User: What surface does this nanobody cover on its target, the small ribosomal subunit protein bS6 from Synergistota?
Target sequence: MRPYEMLVLMSAELEDHKEEIEKIEEVLTGLEGEIVKTDAWGRKRLAYPIDKKTEGFYALFTFKLSPDQLGELNRVLGLRPNVYRQMVIRLDEK
Starting nanobody: QVQLVESGGGLVQAGDSLRLACAASGITSSGYPMGWFRQAPGKEREYIARISWKGSLIYYADSVKGRYTISRDNAKNTAYLQMNSLKPEDTANYYCAAGYTLDPAESPSEVKYWGQGTQVTVSS

Here is the predicted structure of the unmutated complex.
């Protein structure tokens, strides 16, 4: 298992962003990942519109996961209509 | 290996209650959402209830809302479906489902794990 951070950009129009965050946590734990912490950064203006939207909601997920599960993580998150982008960074690089 | 085993089905009369249980093995207790589907003869499988891995997010289909209650006991890796005020229309094979893709908006083809089903028959 390796340590990662994942920054997720989701729709600002969600009624309850905690619900979407919990569903993303379910993906991580369902892939046998270990959640270290989750930080909701909140609504932010986008540098470019996405699907004509000018705001998004950011959340940062800190977790451990087997590297061979990253493909499935990206695939499953890509199926979520309210997730616009995700970016995964490995934390143990020097 | 993940396995789901349903229990609690049977023959009851309209107005009765039943409690279904779905015991999961091979899952590390609280990592998966769990849910219930049902399939009546000649009909497509219907998504009827779901409970999140923490137990804080719950979904019910309109056909069962107010009559059914989903719950979970993560120490036992078990989800429950309490079915009250049963009607003949509730007659179906009831399937437990689990997995990180278990979402009301997703098709049954994305469900990761299925149970074998337990029959519920409600006579008038």

Advisor: It covers a largely helical, highly charged face, running from the target's Glu19 to Leu31 and from Glu72 to Arg80. Numbering is sequential along each chain and follows no antibody scheme. Every structure and binding outcome here is a prediction, with nothing measured. Each variant is compared with the baseline, the best design so far.

User: What happens with phenylalanine in place of the nanobody's Arg50, in CDR2?

Advisor: The modelled interface deteriorates sharply. Arg50 forms a salt bridge with the target's Glu26, which an uncharged ring cannot reproduce, and no reliable pose emerges.

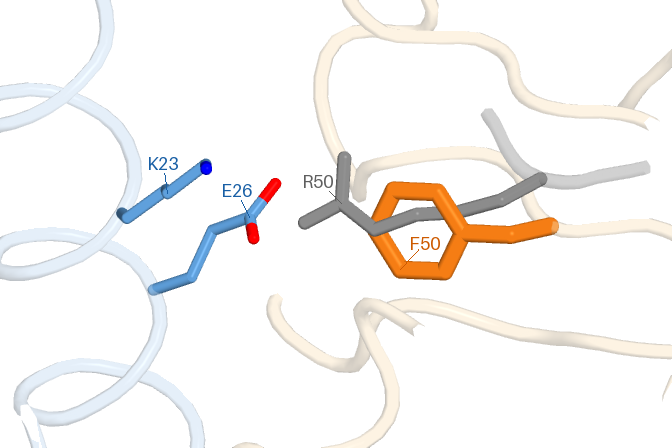
Phenylalanine in place of Arg50 near the target's Lys23 and Glu26, with the old side chain gray, the new one orange and target residues blue. Only one of the repeated predictions is pictured each time, with dashes for its possible hydrogen bonds; some don't hold up in repeat predictions, and the text doesn't count them.

User: And aspartate in place of Ser109, in CDR3?

Advisor: The prediction is essentially unchanged, so serine stays. Neither residue steadily touches the target, though the nanobody's Tyr100 loses its hydrogen bond to the target's Glu72.

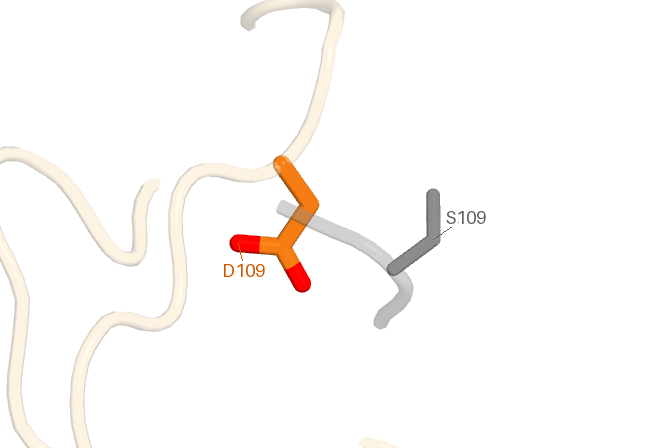
Aspartate in place of Ser109, with the old binder laid onto the new pose.

User: Threonine in place of Lys54, in CDR2?

Advisor: This is computed to be unfavorable. Lysine rests against the target's Glu22 and pairs with Glu25. Short, neutral threonine probably cannot do the same, and the pose becomes uncertain.

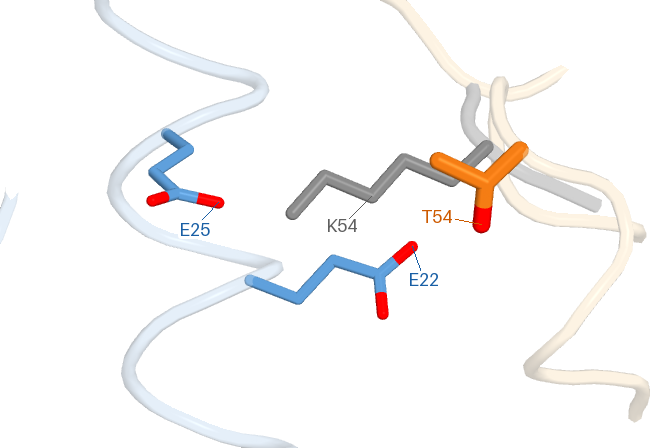
Threonine in place of Lys54, laid onto the earlier pose by the target's Glu22 and Glu25.

User: What about serine in place of Arg50?

Advisor: Here the modelled interface deteriorates greatly, with no dependable pose. A small residue fares as poorly as a bulky one, suggesting that the missing charge opposite the target's Glu26 matters.

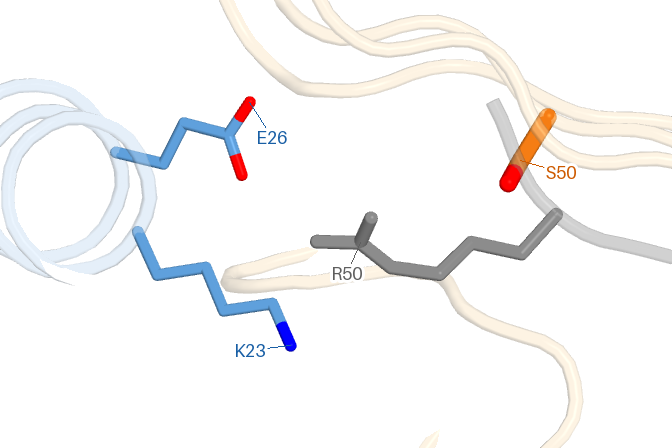
Serine in place of Arg50, near the target's Lys23 and Glu26.

User: Suppose we combine threonine in place of Gly31, asparagine in place of Arg50 and tryptophan in place of Tyr100?

Advisor: The set is computed to be very unfavorable and yields no trustworthy pose. In the baseline, Gly31 in CDR1 makes a backbone hydrogen bond to the target's Thr29, while Tyr100 lies against the target's Gly30, Leu31 and Val76. Losing Arg50 could suffice, so the other mutations cannot be judged.

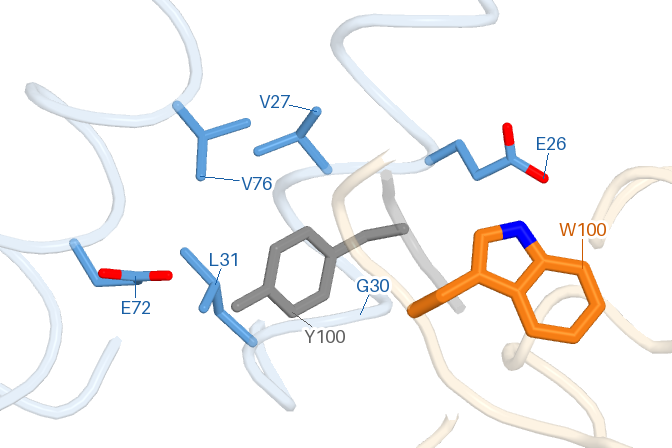
Tryptophan in place of Tyr100, with the target's Glu26, Val27, Gly30, Leu31, Glu72 and Val76.

User: How does leucine in place of Tyr32, in CDR1, fare?

Advisor: The modelled interface improves, making this the baseline. Tyrosine lies against the target's Gly30 and hydrogen-bonds to its backbone, whereas leucine only grazes the target's Thr29 and Glu32. The pose shifts, bringing the nanobody's Pro33 and Thr101 against Gly30 at the cost of two backbone hydrogen bonds elsewhere. The smaller side chain may let the loops settle differently.

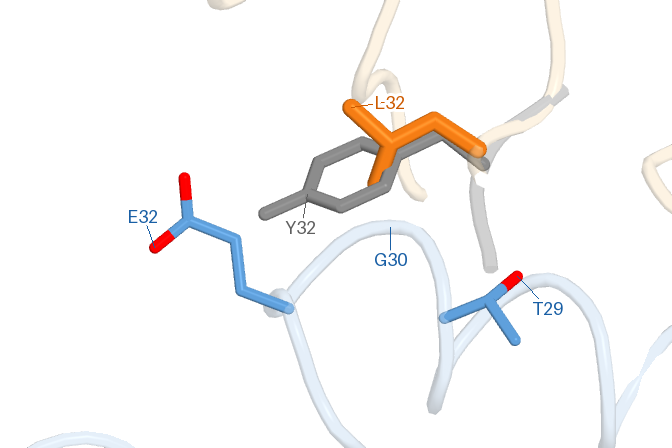
Leucine in place of Tyr32 by the target's Thr29, Gly30 and Glu32, with the old binder laid onto the new pose.

User: And asparagine in place of Glu106, in CDR3?

Advisor: That is computed to be favorable and joins the baseline. Glutamate has no stable contact, but asparagine rests on the target's Leu79, perhaps because a neutral group sits more easily beside a hydrophobic one. The pose moves again, and the nanobody's Tyr100 gains packing against the target's Val27 and Gly30.

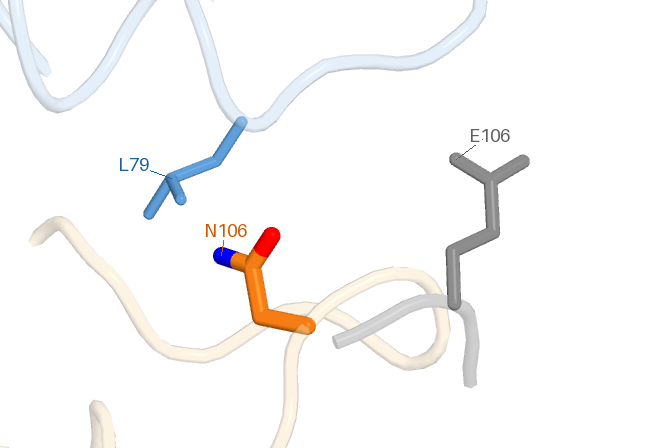
Asparagine in place of Glu106 by the target's Leu79, with the old binder laid onto the new pose.

User: Alanine in place of Pro33, in CDR1?

Advisor: The modelled interface holds level, and proline stays. Both residues just brush the target's Glu26. Contacts gained by CDR1 may offset those CDR3 loses with the target's Leu79 and Pro81.

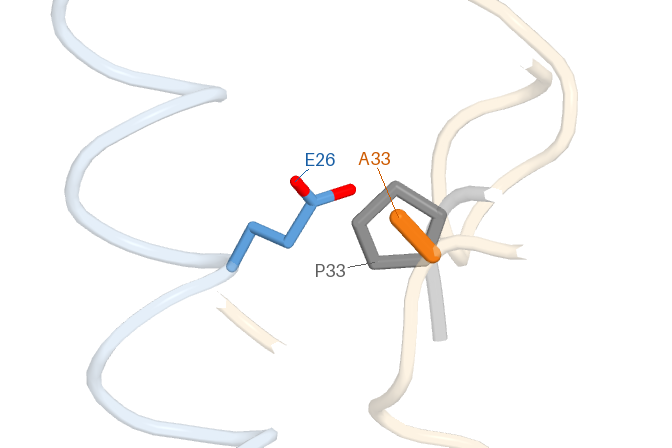
Alanine in place of Pro33, beside the target's Glu26.

User: What about leucine in place of Pro33?

Advisor: It is computed to be strongly unfavorable, leaving no credible pose. Since alanine is tolerated, there may be too little room for leucine beside the target's Glu26.

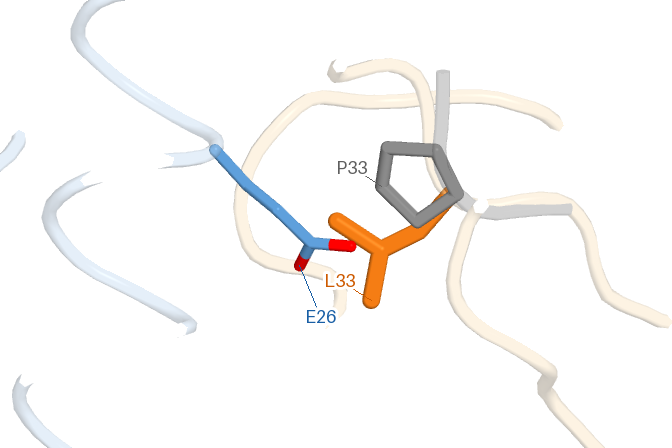
Leucine in place of Pro33, laid onto the earlier pose by the target's Glu26.

User: Now alanine in place of both Pro33 and Ser52, with proline in place of Ser107?

Advisor: Together they improve the modelled interface, and all three enter the baseline. Both alanines lightly touch the target's Glu26, position 52 in CDR2 gives up a faint contact with the target's Glu22, and position 107 stays clear. Proline might stiffen CDR3, but the contacts don't explain the gain, and no single mutation can be credited.

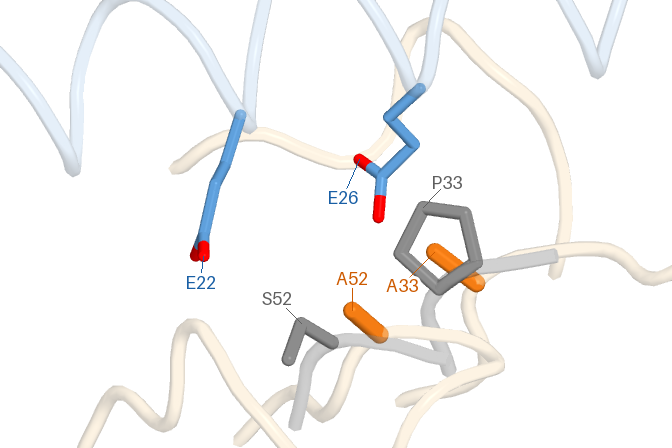
Alanine in place of Ser52 and Pro33, near the target's Glu22 and Glu26.

User: Threonine in place of Ser56, in CDR2?

Advisor: The computed effect is neutral, so serine remains. Threonine turns a glancing contact with the target's Glu22 into a hydrogen bond, which may gain little if it merely replaces one to water.

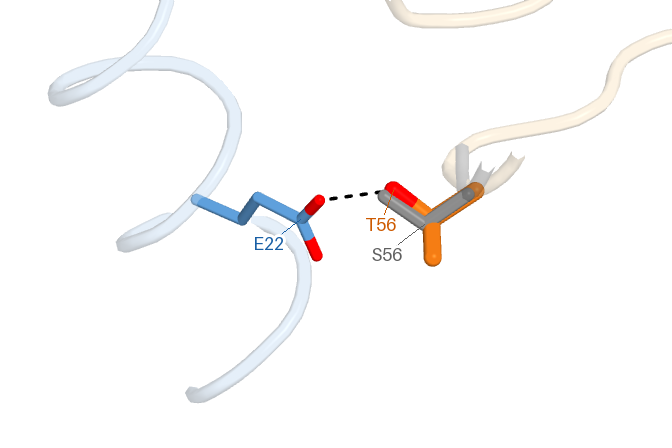
Threonine in place of Ser56, beside the target's Glu22.

User: Valine in place of Glu110, in CDR3?

Advisor: The modelled interface deteriorates severely. Glutamate forms a salt bridge with the target's Arg75 and leans on Leu79. Valine lacks that reach and charge, which plausibly explains why no firm pose is found.

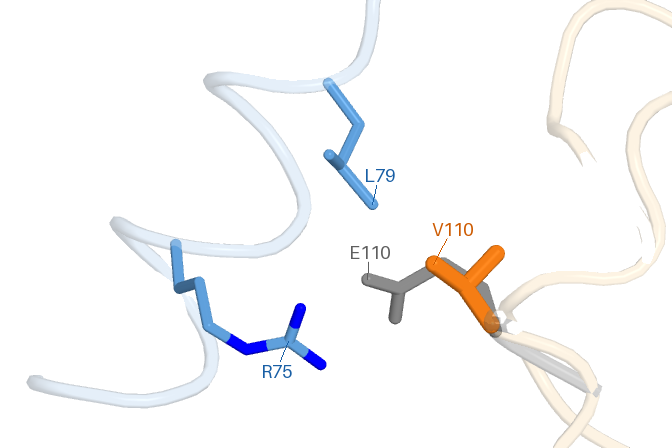
Valine in place of Glu110, near the target's Arg75 and Leu79.

User: What does aspartate in place of Ser109 do on this baseline?

Advisor: This time it is computed to be highly unfavorable. The position still makes no steady contact, but CDR3 loses packing on the target's Val76, Leu79 and Pro81. The effect seems indirect and dependent on the mutations adopted since the earlier, neutral result.

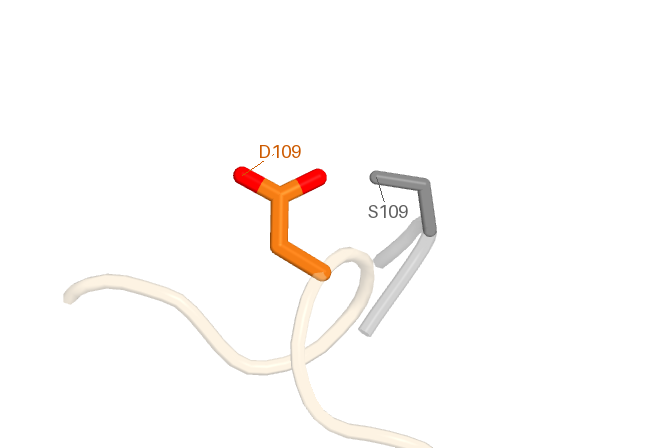
Aspartate in place of Ser109, with no target residue close enough to draw.

User: And tyrosine in place of Arg50?

Advisor: A large deterioration of the modelled interface follows, without a convincing pose. Tyrosine can donate a hydrogen bond, but that apparently cannot replace the salt bridge to the target's Glu26.

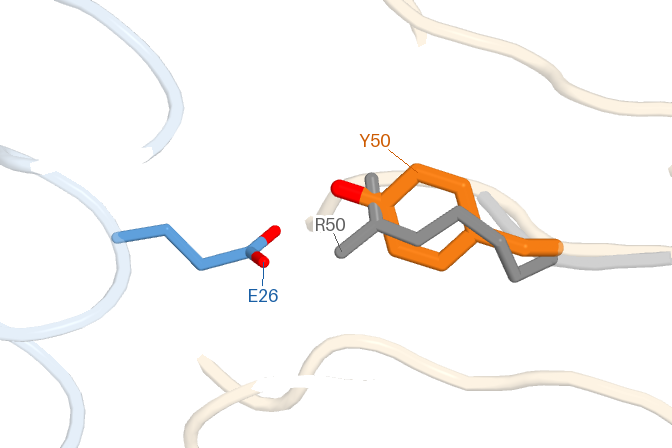
Tyrosine in place of Arg50, laid onto the earlier pose by the target's Glu26.

User: How about serine in place of Ala52, threonine in place of Ser56 and aspartate in place of Ser109?

Advisor: The combination is computed to be very unfavorable. Ser52 skims the target's Glu22 and Thr56 hydrogen-bonds to it, but CDR3 loses packing on the target's Glu72, Val76 and Pro81. Asp109, again without a contact, is the likeliest cause given its effect alone on this baseline.

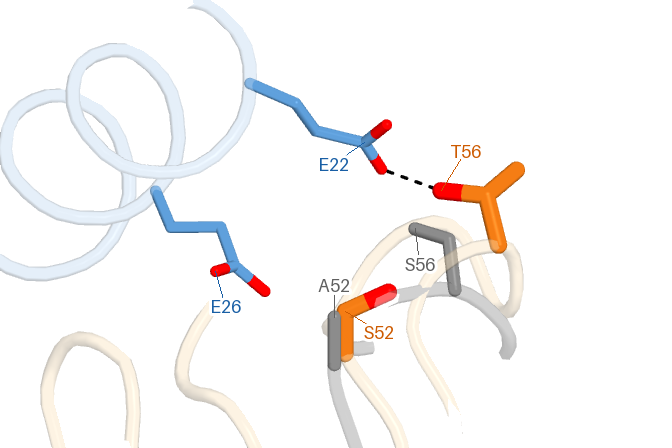
Serine in place of Ala52 and threonine in place of Ser56, near the target's Glu22 and Glu26.

User: Histidine in place of Tyr100, in CDR3?

Advisor: The modelled interface deteriorates. Histidine keeps the hydrogen bond to the target's Glu72 but no longer reaches Val27 or Val76, so the smaller, more polar ring probably covers this hydrophobic patch less well. The nanobody's Lys112 also loses its salt bridge to Glu72.

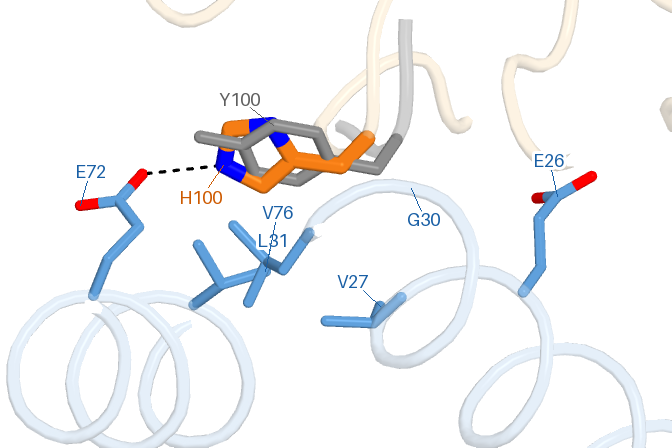
Histidine in place of Tyr100, with the target's Glu26, Val27, Gly30, Leu31, Glu72 and Val76.

User: Serine in place of Ala52, valine in place of Thr101 and threonine in place of Asn106?

Advisor: These are computed to be unfavorable together. Ser52 still grazes the target's Glu26 and Val101 keeps the packing on the target's Val76, but Thr106 loses a light touch on the target's Leu79. CDR3 also lets go of the target's Pro81 and a salt bridge to Glu72. That may outweigh new CDR1 contacts, though no one mutation can be blamed.

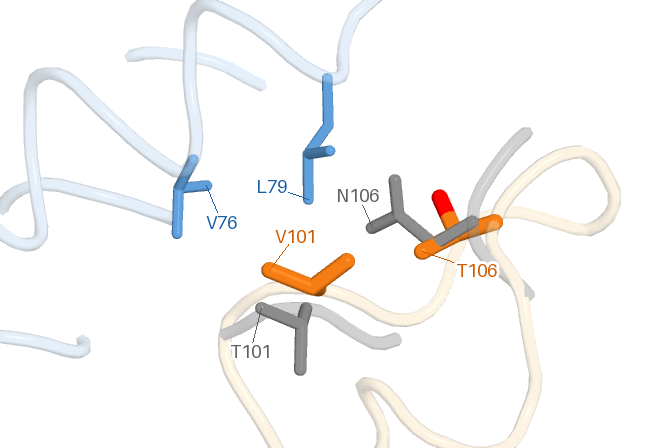
Valine in place of Thr101 and threonine in place of Asn106, near the target's Val76 and Leu79.

User: What of lysine in place of Ser29, phenylalanine in place of Lys54 and glutamate in place of Leu57?

Advisor: The modelled interface deteriorates heavily, and no pose is well supported. Ser29 and Lys54 have only marginal contacts in the baseline, whereas Leu57 in CDR2 lies across the target's Glu19, Glu22 and Lys23. Glutamate there could be repelled by the two acids, but its effect is not isolated.

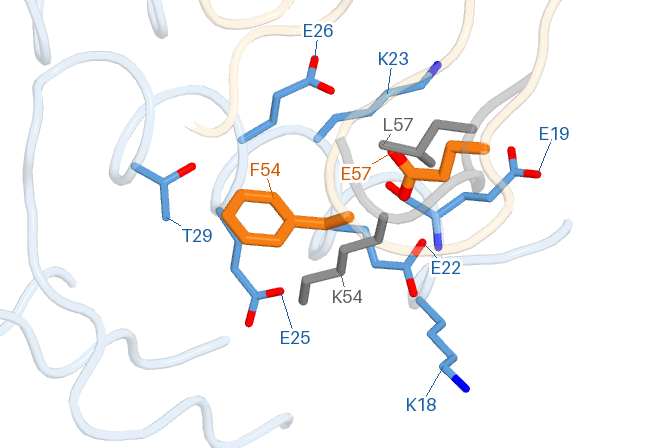
Glutamate in place of Leu57 and phenylalanine in place of Lys54, laid onto the earlier pose near the target's Glu19, Glu22, Lys23 and Glu25.

User: And glutamine in place of Asp103, in CDR3?

Advisor: It is computed to be strongly unfavorable, with the pose left unresolved. Aspartate forms salt bridges with the target's Lys23 and Arg80, and neutral glutamine presumably cannot hold the two positive groups as well.

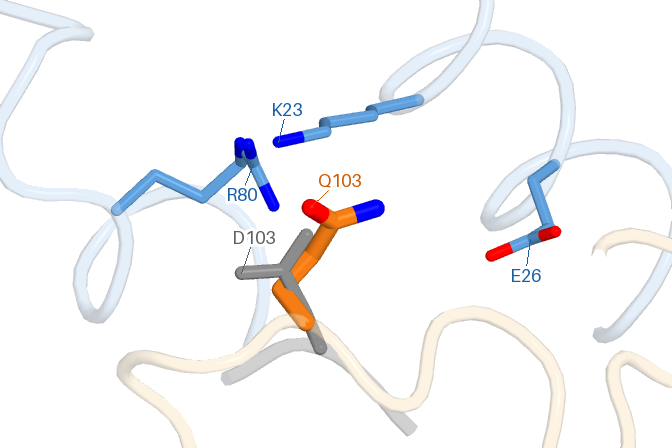
Glutamine in place of Asp103, laid onto the earlier pose by the target's Lys23, Glu26 and Arg80.

User: Which design comes out best, and what does this target want?

Advisor: The best carries Leu32, Ala33, Ala52, Asn106 and Pro107. Its modelled interface improves greatly on the start, though confidence in it is moderate.
Final nanobody: QVQLVESGGGLVQAGDSLRLACAASGITSSGLAMGWFRQAPGKEREYIARIAWKGSLIYYADSVKGRYTISRDNAKNTAYLQMNSLKPEDTANYYCAAGYTLDPANPPSEVKYWGQGTQVTVSS

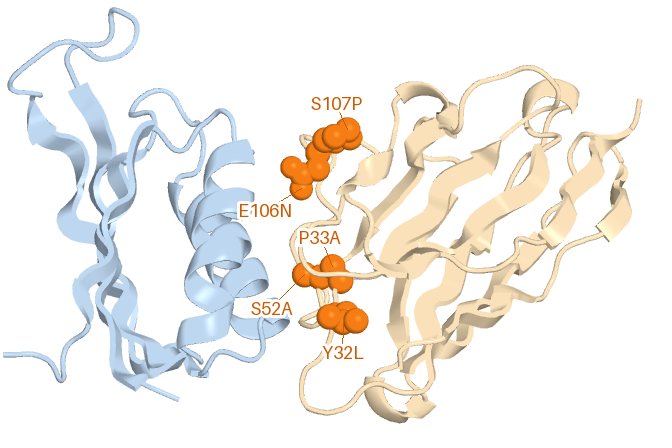
The final complex, with the target pale blue, the binder pale orange and side chains that differ from the start as orange spheres.

The predictions favor matched charges: the nanobody's Arg50 opposite the target's Glu26, Asp103 opposite Lys23 and Arg80, and Glu110 opposite Arg75. They also favor the nanobody's Tyr100, whose ring covers the target's Val27, Gly30, Leu31 and Val76 while its hydroxyl reaches Glu72. The nanobody's Leu57, Thr101, Ala105 and Lys112 add supporting contacts, though none is varied alone.

Around that core, the predictions prefer leucine to tyrosine at nanobody position 32, a compact residue at 33, and asparagine to glutamate at 106. They argue against neutralizing any of the three main charged residues, and against threonine at 54, histidine at 100 and, in the refined design, aspartate at 109.